User: Which surface of the target, a bacterial KTSC domain-containing protein, does this nanobody cover?

Target: MRRVPTESSAVSSVGYDPKTRSLDVEYAGGIVYRYYPVPDRVWRQLLAAESKGRFVNARIRDAYPFRRLG

Starting nanobody: EVQLVESGGGLVRAGGSLRLSCAASLRTFSDDDYLMGWFRQDPGKEREFVAAIWWSDGSTSYPDSVKGRFTISKDNARNAVYLQMNNLKPEDTAVYYCAVLRYESETDPYKEYWGQGTQVTVSS

This is the structural model for those sequences.
Amino acid sequence: MRRVPTESSAVSSVGYDPKTRSLDVEYAGGIVYRYYPVPDRVWRQLLAAESKGRFVNARIRDAYPFRRLG
Amino acid sequence: EVQLVESGGGLVRAGGSLRLSCAASLRTFSDDDYLMGWFRQDPGKEREFVAAIWWSDGSTSYPDSVKGRFTISKDNARNAVYLQMNNLKPEDTAVYYCAVLRYESETDPYKEYWGQGTQVTVSS
């Protein structure tokens, strides 16, 4: 999965794999979480968001199953 | 095809506990990683994630609203998951659905399997 950098201080990069509907979020400090299953429309909304950090906190962190990646 | 059978719902007073069970009929849980878990839904609202466990390594996740109160566990031999719900609140009232979410592979497409749901009602 390829991640793209963000301009958020809390979220360093985000990436999405439509085959697995997996969203990877790299937080400041280098920890990566995988959220699954995330619809493609939510990924597009995240990419369009004015603040990706606020979008992640409001719409992702507490809405989808997740696991920490090493 | 996977069939999911939920049980353990019911009526309980606030502060009480319930344990939900979900057994999957089995064809293909062998080599692929997959997620098994619980979602809930009030009438007229969107389905809400409650608890999930990744089959391969047992990693779990919970939303903040249930963290510390709900615990998901799995039984590999029975291909089943359990949801222990403690300190129940009226806000936990919903139909609870068991789900299996499989990865897409070159030979197997991504699939979602859902149970029929079991009602949990928490009275104050």

Expert: It covers a patch built around target Y36, P37, P65 and F66, with charged K19, R21, D62 and R67 at the edges. Numbering runs sequentially along each chain, not by an antibody scheme. All structures and outcomes here are computed, not measured, so real binding may differ.

User: The first candidate has D31S and L35A in CDR1, W54F in CDR2 and T107S in CDR3. Binder L35 rests on target Y36 and P65, and W54 on target Y36 and R67; the others make no lasting contact. How does the interaction change?

Expert: It is predicted to stay about the same, so the start remains the working design. A35 only grazes target Y36, and binder D33 loses its salt bridge to target R67. New contacts may compensate: F54 adds target F66, binder F39 meets target P65, and binder L101 makes a backbone hydrogen bond to target Y36.

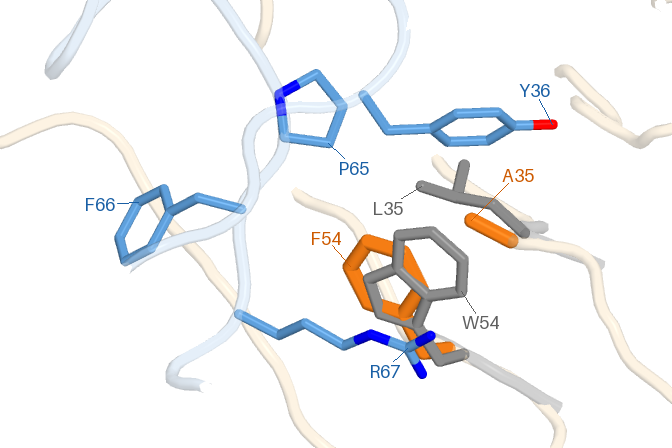
W54F and L35A near target Y36, P65, F66 and R67, with old side chains gray, new ones orange and target residues blue. The close-ups each come from a single predicted structure, whose polar contacts are dashed; only those that persist from model to model count as bonds in the text.

User: Do L35I, W54R, Y103H and Y110Q reduce affinity? Both CDR3 tyrosines touch target Y36, with Y103 also on target T20, and Y110 on target R21 and P37.

Expert: Yes, predicted affinity decreases. No reliable pose emerges to explain it, though R54 might be repelled by target R67.

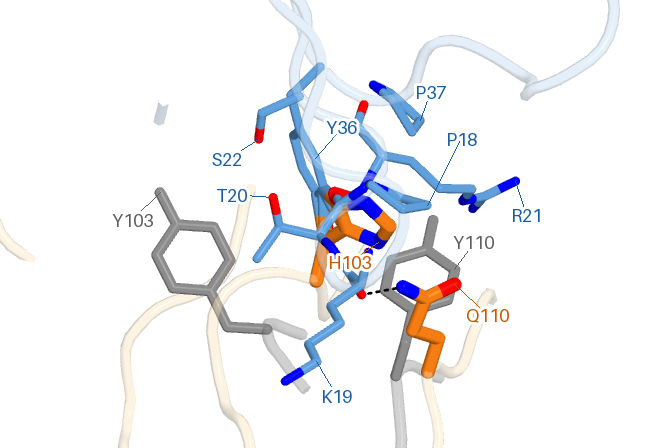
Y103H and Y110Q near target T20, R21, Y36 and P37.

User: Is L35Y with E112R expected to keep, gain or lose binding? E112, in CDR3, forms a salt bridge with target R21.

Expert: It is expected to lose binding. The placement is uncertain, but reversing the charge opposite target R21 is a plausible cause, as is crowding by the tyrosine.

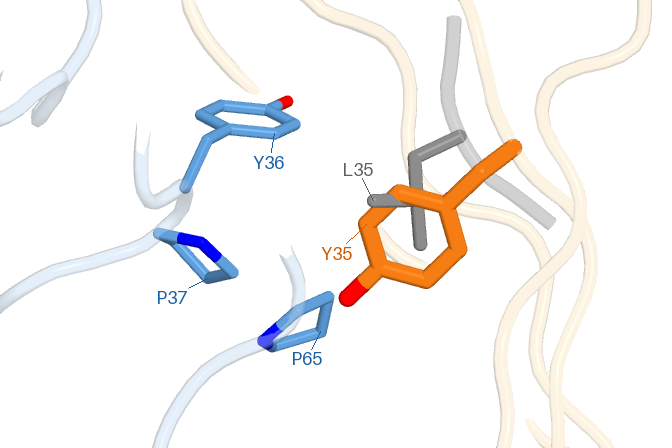
L35Y near target Y36, P37 and P65.

User: State how S59Y with Y110T alters the interaction. S59, in CDR2, brushes target R67, while Y110 lies against target R21, Y36 and P37.

Expert: The modelled interaction is enhanced, and this becomes the working design. Y59 lies along target R67 and hydrogen-bonds to the backbone of target R68, while T110 makes no lasting contact. Binder W54 trades target Y36 for P65 and F66. The tyrosine's longer reach probably helps, though neither change is tested alone.

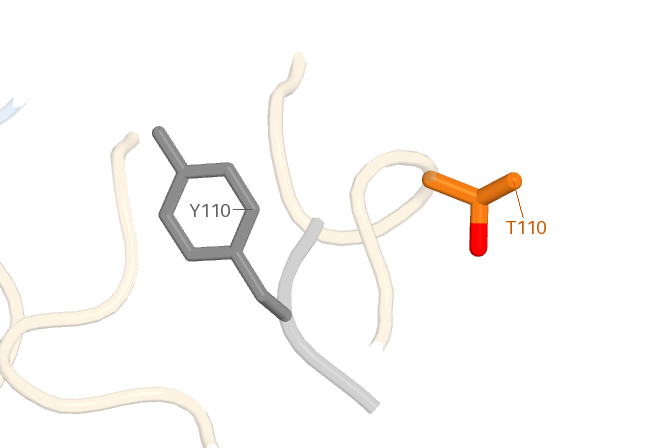
Y110T, with the old binder overlaid on the new pose and no target residue near enough to draw.

User: Do S61G and E106Q reduce affinity? S61, in CDR2, sits against target F66 and hydrogen-bonds to its backbone; E106, in CDR3, has no regular partner.

Expert: Yes, computed affinity falls. G61 hardly reaches target F66, and binder A52 leaves target P65. Losing the serine hydroxyl and its hydrogen bond is the likeliest cause.

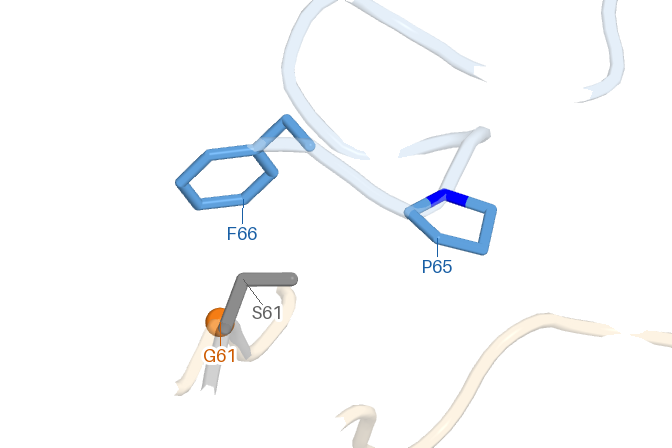
S61G near target P65 and F66.

User: Should A52M with S61V keep, gain or lose binding? These CDR2 residues touch target P65 and F66, respectively.

Expert: A large loss is predicted. Both still touch those partners, but valine lacks the hydrogen bond, and binder Y59 loses its bond to target R68. Added bulk may hold CDR2 away from the target strand.

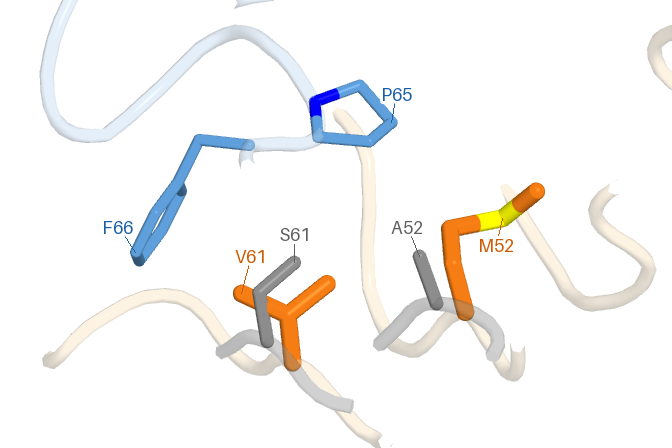
S61V and A52M near target P65 and F66.

User: How do D31S and the CDR3 changes L101F, R102S and E112D alter the interaction? L101 touches target Y36 and P37, R102 makes a backbone hydrogen bond to target Y36, and E112 pairs with target R21.

Expert: The predicted interaction strengthens, and all four enter the working design. Those contacts persist and S31 stays free, so the contacts do not explain the gain. Phenylalanine may fit the target's tyrosine and proline rings better.

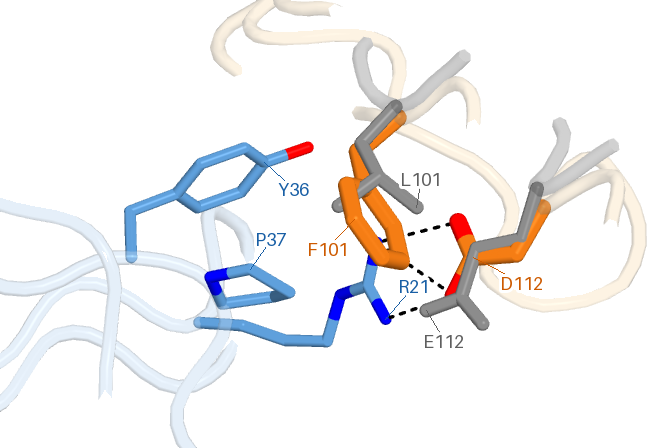
L101F and E112D near target R21, Y36 and P37.

User: Do A52P, S61N, Y103E and T107A reduce affinity? A52 and S61 meet target P65 and F66. Y103 now touches target Y36 and hydrogen-bonds to target R34, while T107 skims target K19, R21 and Y36.

Expert: Yes, predicted affinity drops sharply. P52 and N61 preserve their contacts, but E103 loses target R34 and only brushes Y36. Binder D64 also loses its backbone bond to target D62. Removing the aromatic ring may contribute, though the cause is not isolated.

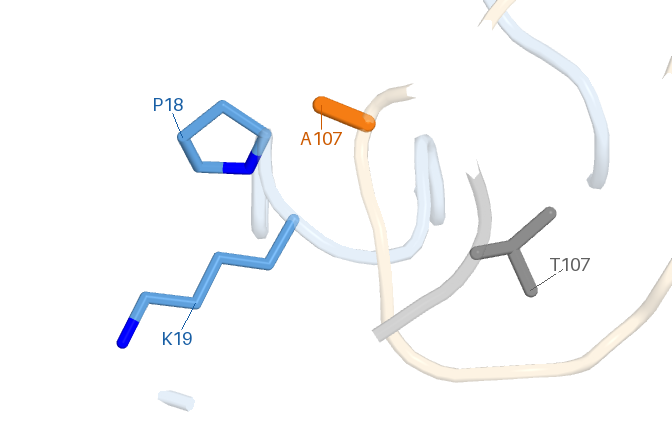
T107A near target P18 and K19, with the old binder overlaid on the new pose.

User: Would D57S, Y59S, F101L and S102R keep, gain or lose binding? D57, in CDR2, forms a salt bridge with target R67; the rest restore starting residues facing target R67, Y36 and P37.

Expert: They are expected to lose binding. L101 and R102 hold their contacts, but both new serines disengage. Weaker CDR2 attachment around target R67 probably matters, even though binder D33 takes up a salt bridge there.

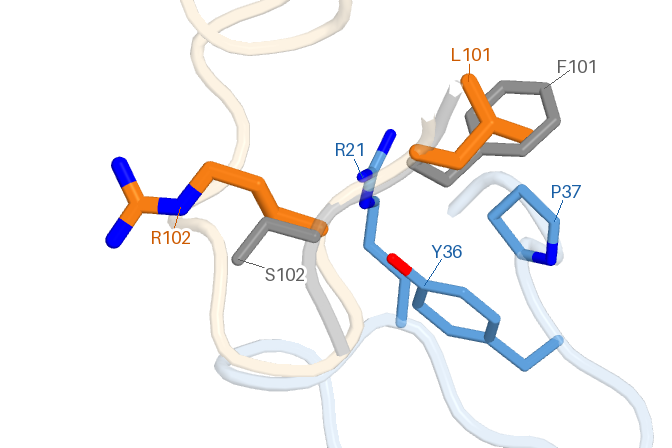
F101L and S102R near target R21, Y36 and P37.

User: State the effect of W54Y, S61M, Y103E and T107N. W54 spans target P65 to R67, S61 bonds to target F66, Y103 meets target R34 and Y36, and T107 makes only glancing contacts.

Expert: The modelled interaction is greatly diminished. The binder shifts, Y54 retains only target R67, and E103 disengages. Hydrogen bonds to target Y36, F66 and R68 disappear, suggesting that the changes together disturb both CDR2 and CDR3.

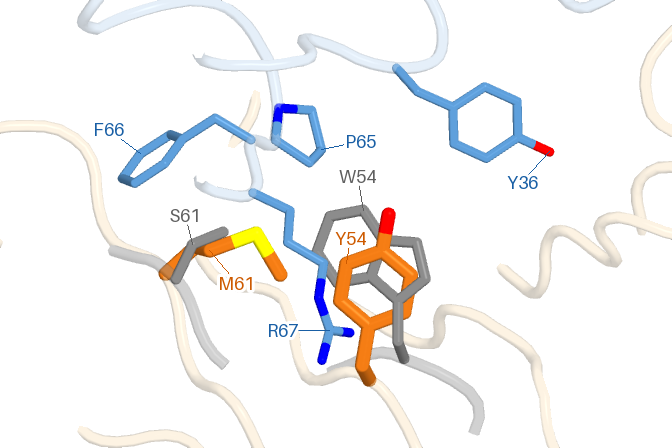
W54Y and S61M near target Y36, P65, F66 and R67.

User: Does D57Y with S61M reduce affinity? The old residues make the salt bridge to target R67 and the hydrogen bond to target F66.

Expert: Yes, computed affinity falls steeply. There is no dependable pose, but tyrosine lacks the charge and methionine the hydroxyl that those contacts probably need.

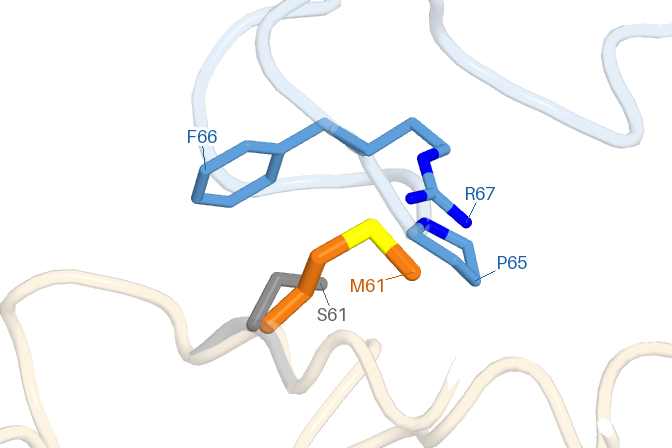
S61M near target P65, F66 and R67, with the candidate overlaid on the earlier pose.

User: Is binding kept, gained or lost with S61W and Y103Q, at positions facing target F66 and target R34 and Y36?

Expert: It is predicted to weaken greatly. The new contacts are uncertain; tryptophan may be too large to sit so near the target backbone, and glutamine removes an aromatic surface.

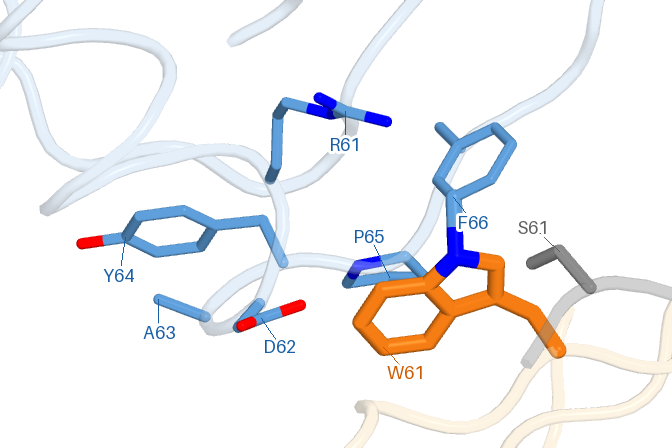
S61W near the target stretch from R61 to F66.

User: How does S61I with D112E alter the interaction? S61 bonds to target F66, and D112 pairs with target R21.

Expert: The predicted interaction is much weaker, with no settled pose. Glutamate keeps the charge and pairs with target R21 in the starting design, so suspicion falls mainly on the branched, nonpolar isoleucine.

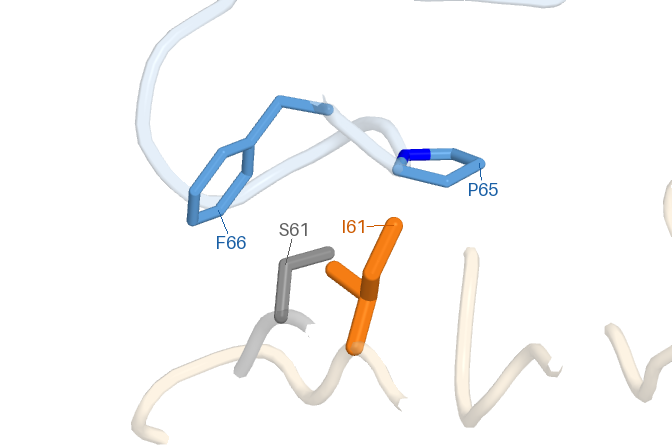
S61I near target P65 and F66.

User: Do Y59S and F101N reduce affinity? Y59 engages target R67 and R68, and F101 covers target Y36 and P37.

Expert: Yes, a large decrease is predicted. S59 loses contact, while N101 still touches the same partners. A small polar amide is probably a poor substitute against those rings, adding to the loss of the tyrosine.

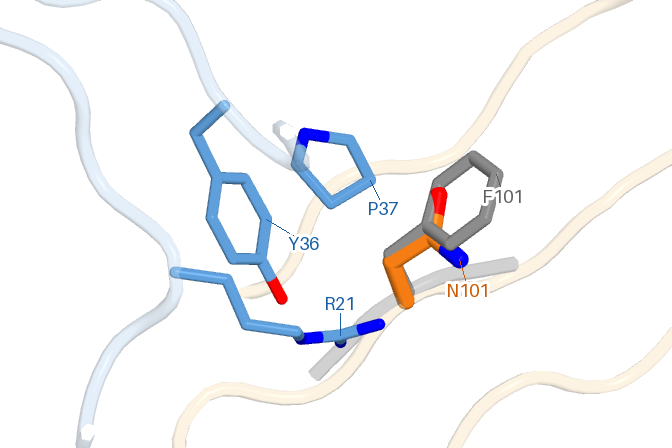
F101N near target R21, Y36 and P37.

User: Should S61F, S102L, E106Q and P109W keep, gain or lose binding? The serines bond to target F66 and Y36, while CDR3's E106 and P109 graze target K19 and R21.

Expert: A heavy loss is expected. No trustworthy pose shows why, but the result fits the other candidates that replace binder S61.

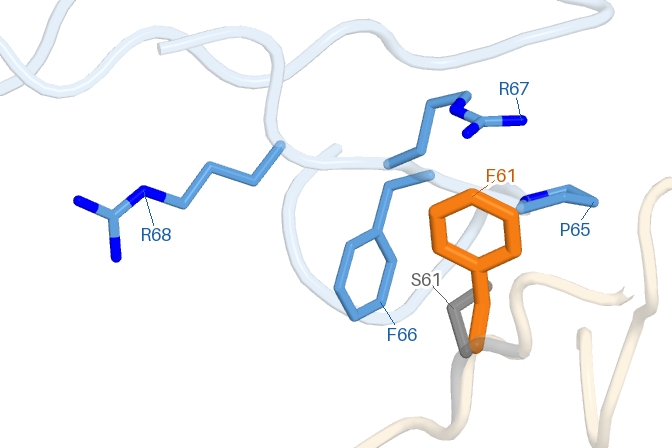
S61F near target P65 to R68, with the candidate overlaid on the earlier pose.

User: State the effect of A52I, W54A, F101M and D112F. A52 touches target P65, W54 target P65 to R67, F101 target Y36 and P37, and D112 target R21.

Expert: The computed interaction is far weaker, and the binder cannot be placed reliably. Removing both the broad tryptophan ring and the aspartate's charge could account for that.

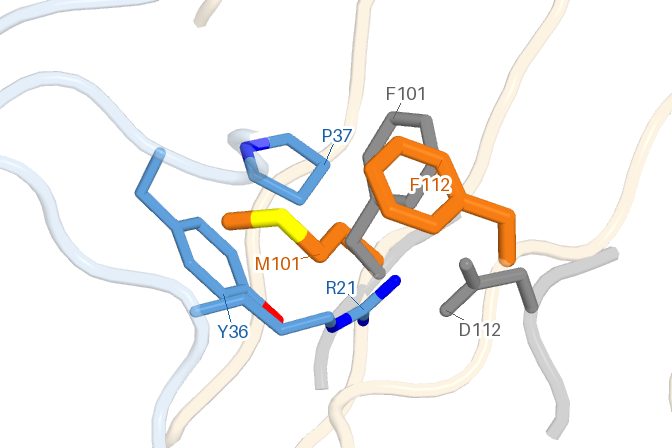
F101M and D112F near target R21, Y36 and P37, with the candidate overlaid on the earlier pose.

User: Does Y59S with D112F reduce affinity? The tyrosine engages target R67 and R68, and the aspartate target R21.

Expert: Yes, predicted affinity falls a long way. S59 disengages, and F112 exchanges the salt bridge for contact with target P37. New contacts elsewhere, including binder T110 bonding to the backbone of target T20, apparently cannot compensate.

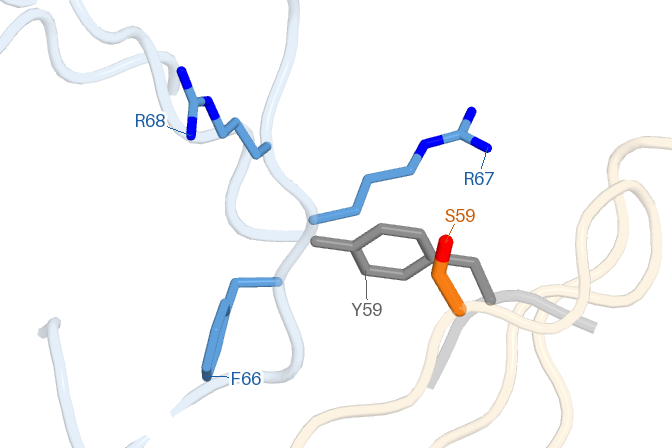
Y59S near target F66, R67 and R68.

User: Would L35F, W54F, F101L and S102R keep, gain or lose binding? L35, F101 and S102 all meet target Y36, while W54 covers target P65 to R67.

Expert: They are predicted to lose binding. F35 keeps its partners, but F54 loses target P65, L101 leaves target Y36, and R102 lacks the backbone bond. Since L101 and R102 make those contacts in other candidates, the new phenylalanines may be displacing them.

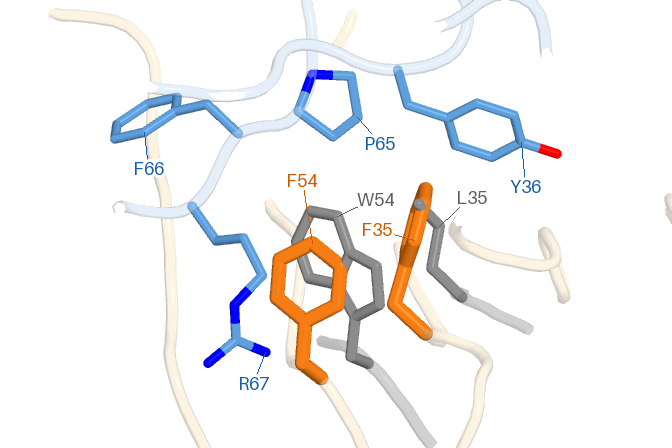
W54F and L35F near target Y36, P65, F66 and R67.

User: How does L35V with P109E alter the interaction? L35 rests on target Y36 and P65, and P109 skims target R21.

Expert: The modelled interaction is enhanced, making this the working design. V35 retains only target Y36, and E109 has no lasting contact. Binder Y103 moves from target R34 and Y36 to K19 and T20, and binder T110 meets target R21. CDR3 may settle better, or the added negative charge may suit this basic edge; neither change is isolated.

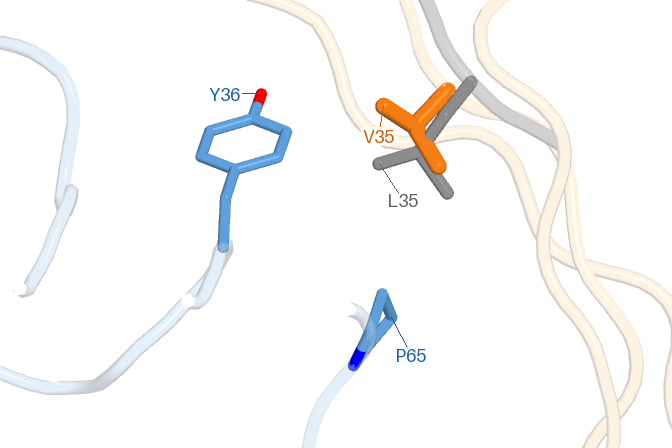
L35V near target Y36 and P65.

User: Which design is best overall, and what does this target want?

Expert: That working design is best, with predicted binding far better than the start. It carries D31S, L35V, S59Y, L101F, R102S, P109E, Y110T and E112D.

Its sequence: EVQLVESGGGLVRAGGSLRLSCAASLRTFSSDDYVMGWFRQDPGKEREFVAAIWWSDGYTSYPDSVKGRFTISKDNARNAVYLQMNNLKPEDTAVYYCAVFSYESETDETKDYWGQGTQVTVSS

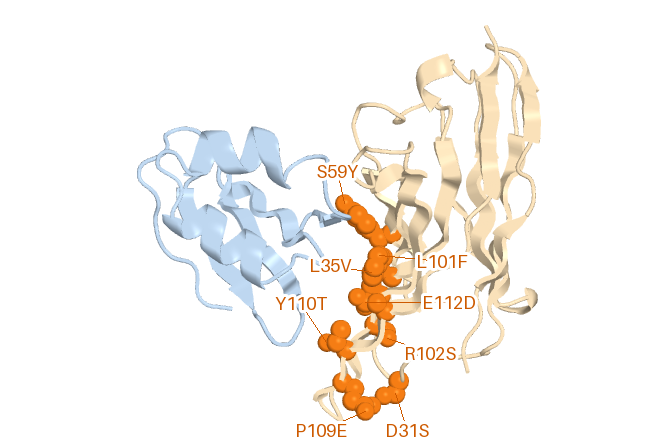
The whole final complex, with the target pale blue, the binder pale orange and side chains that differ from the start as orange spheres.

The predictions favor a CDR2 fitted closely along target P65 to R68: small A52, broad aromatic W54, acidic D57 opposite target R67, and Y59 and S61 hydrogen-bonding to the target backbone. Binder framework residues F39 and F49 add aromatic cover over target P65.

Around target Y36 and P37, they favor compact V35, aromatic F101 and a backbone bond from S102, with acidic D112 facing target R21.

They disfavor replacing binder S61 most consistently, since every candidate doing so fares worse. They also argue against enlarging binder position 52, putting an aromatic ring at 35, or removing the tyrosines at 59 and 103 or the acids at 57 and 112. Because the changes always come in groups, each single-position preference remains an inference.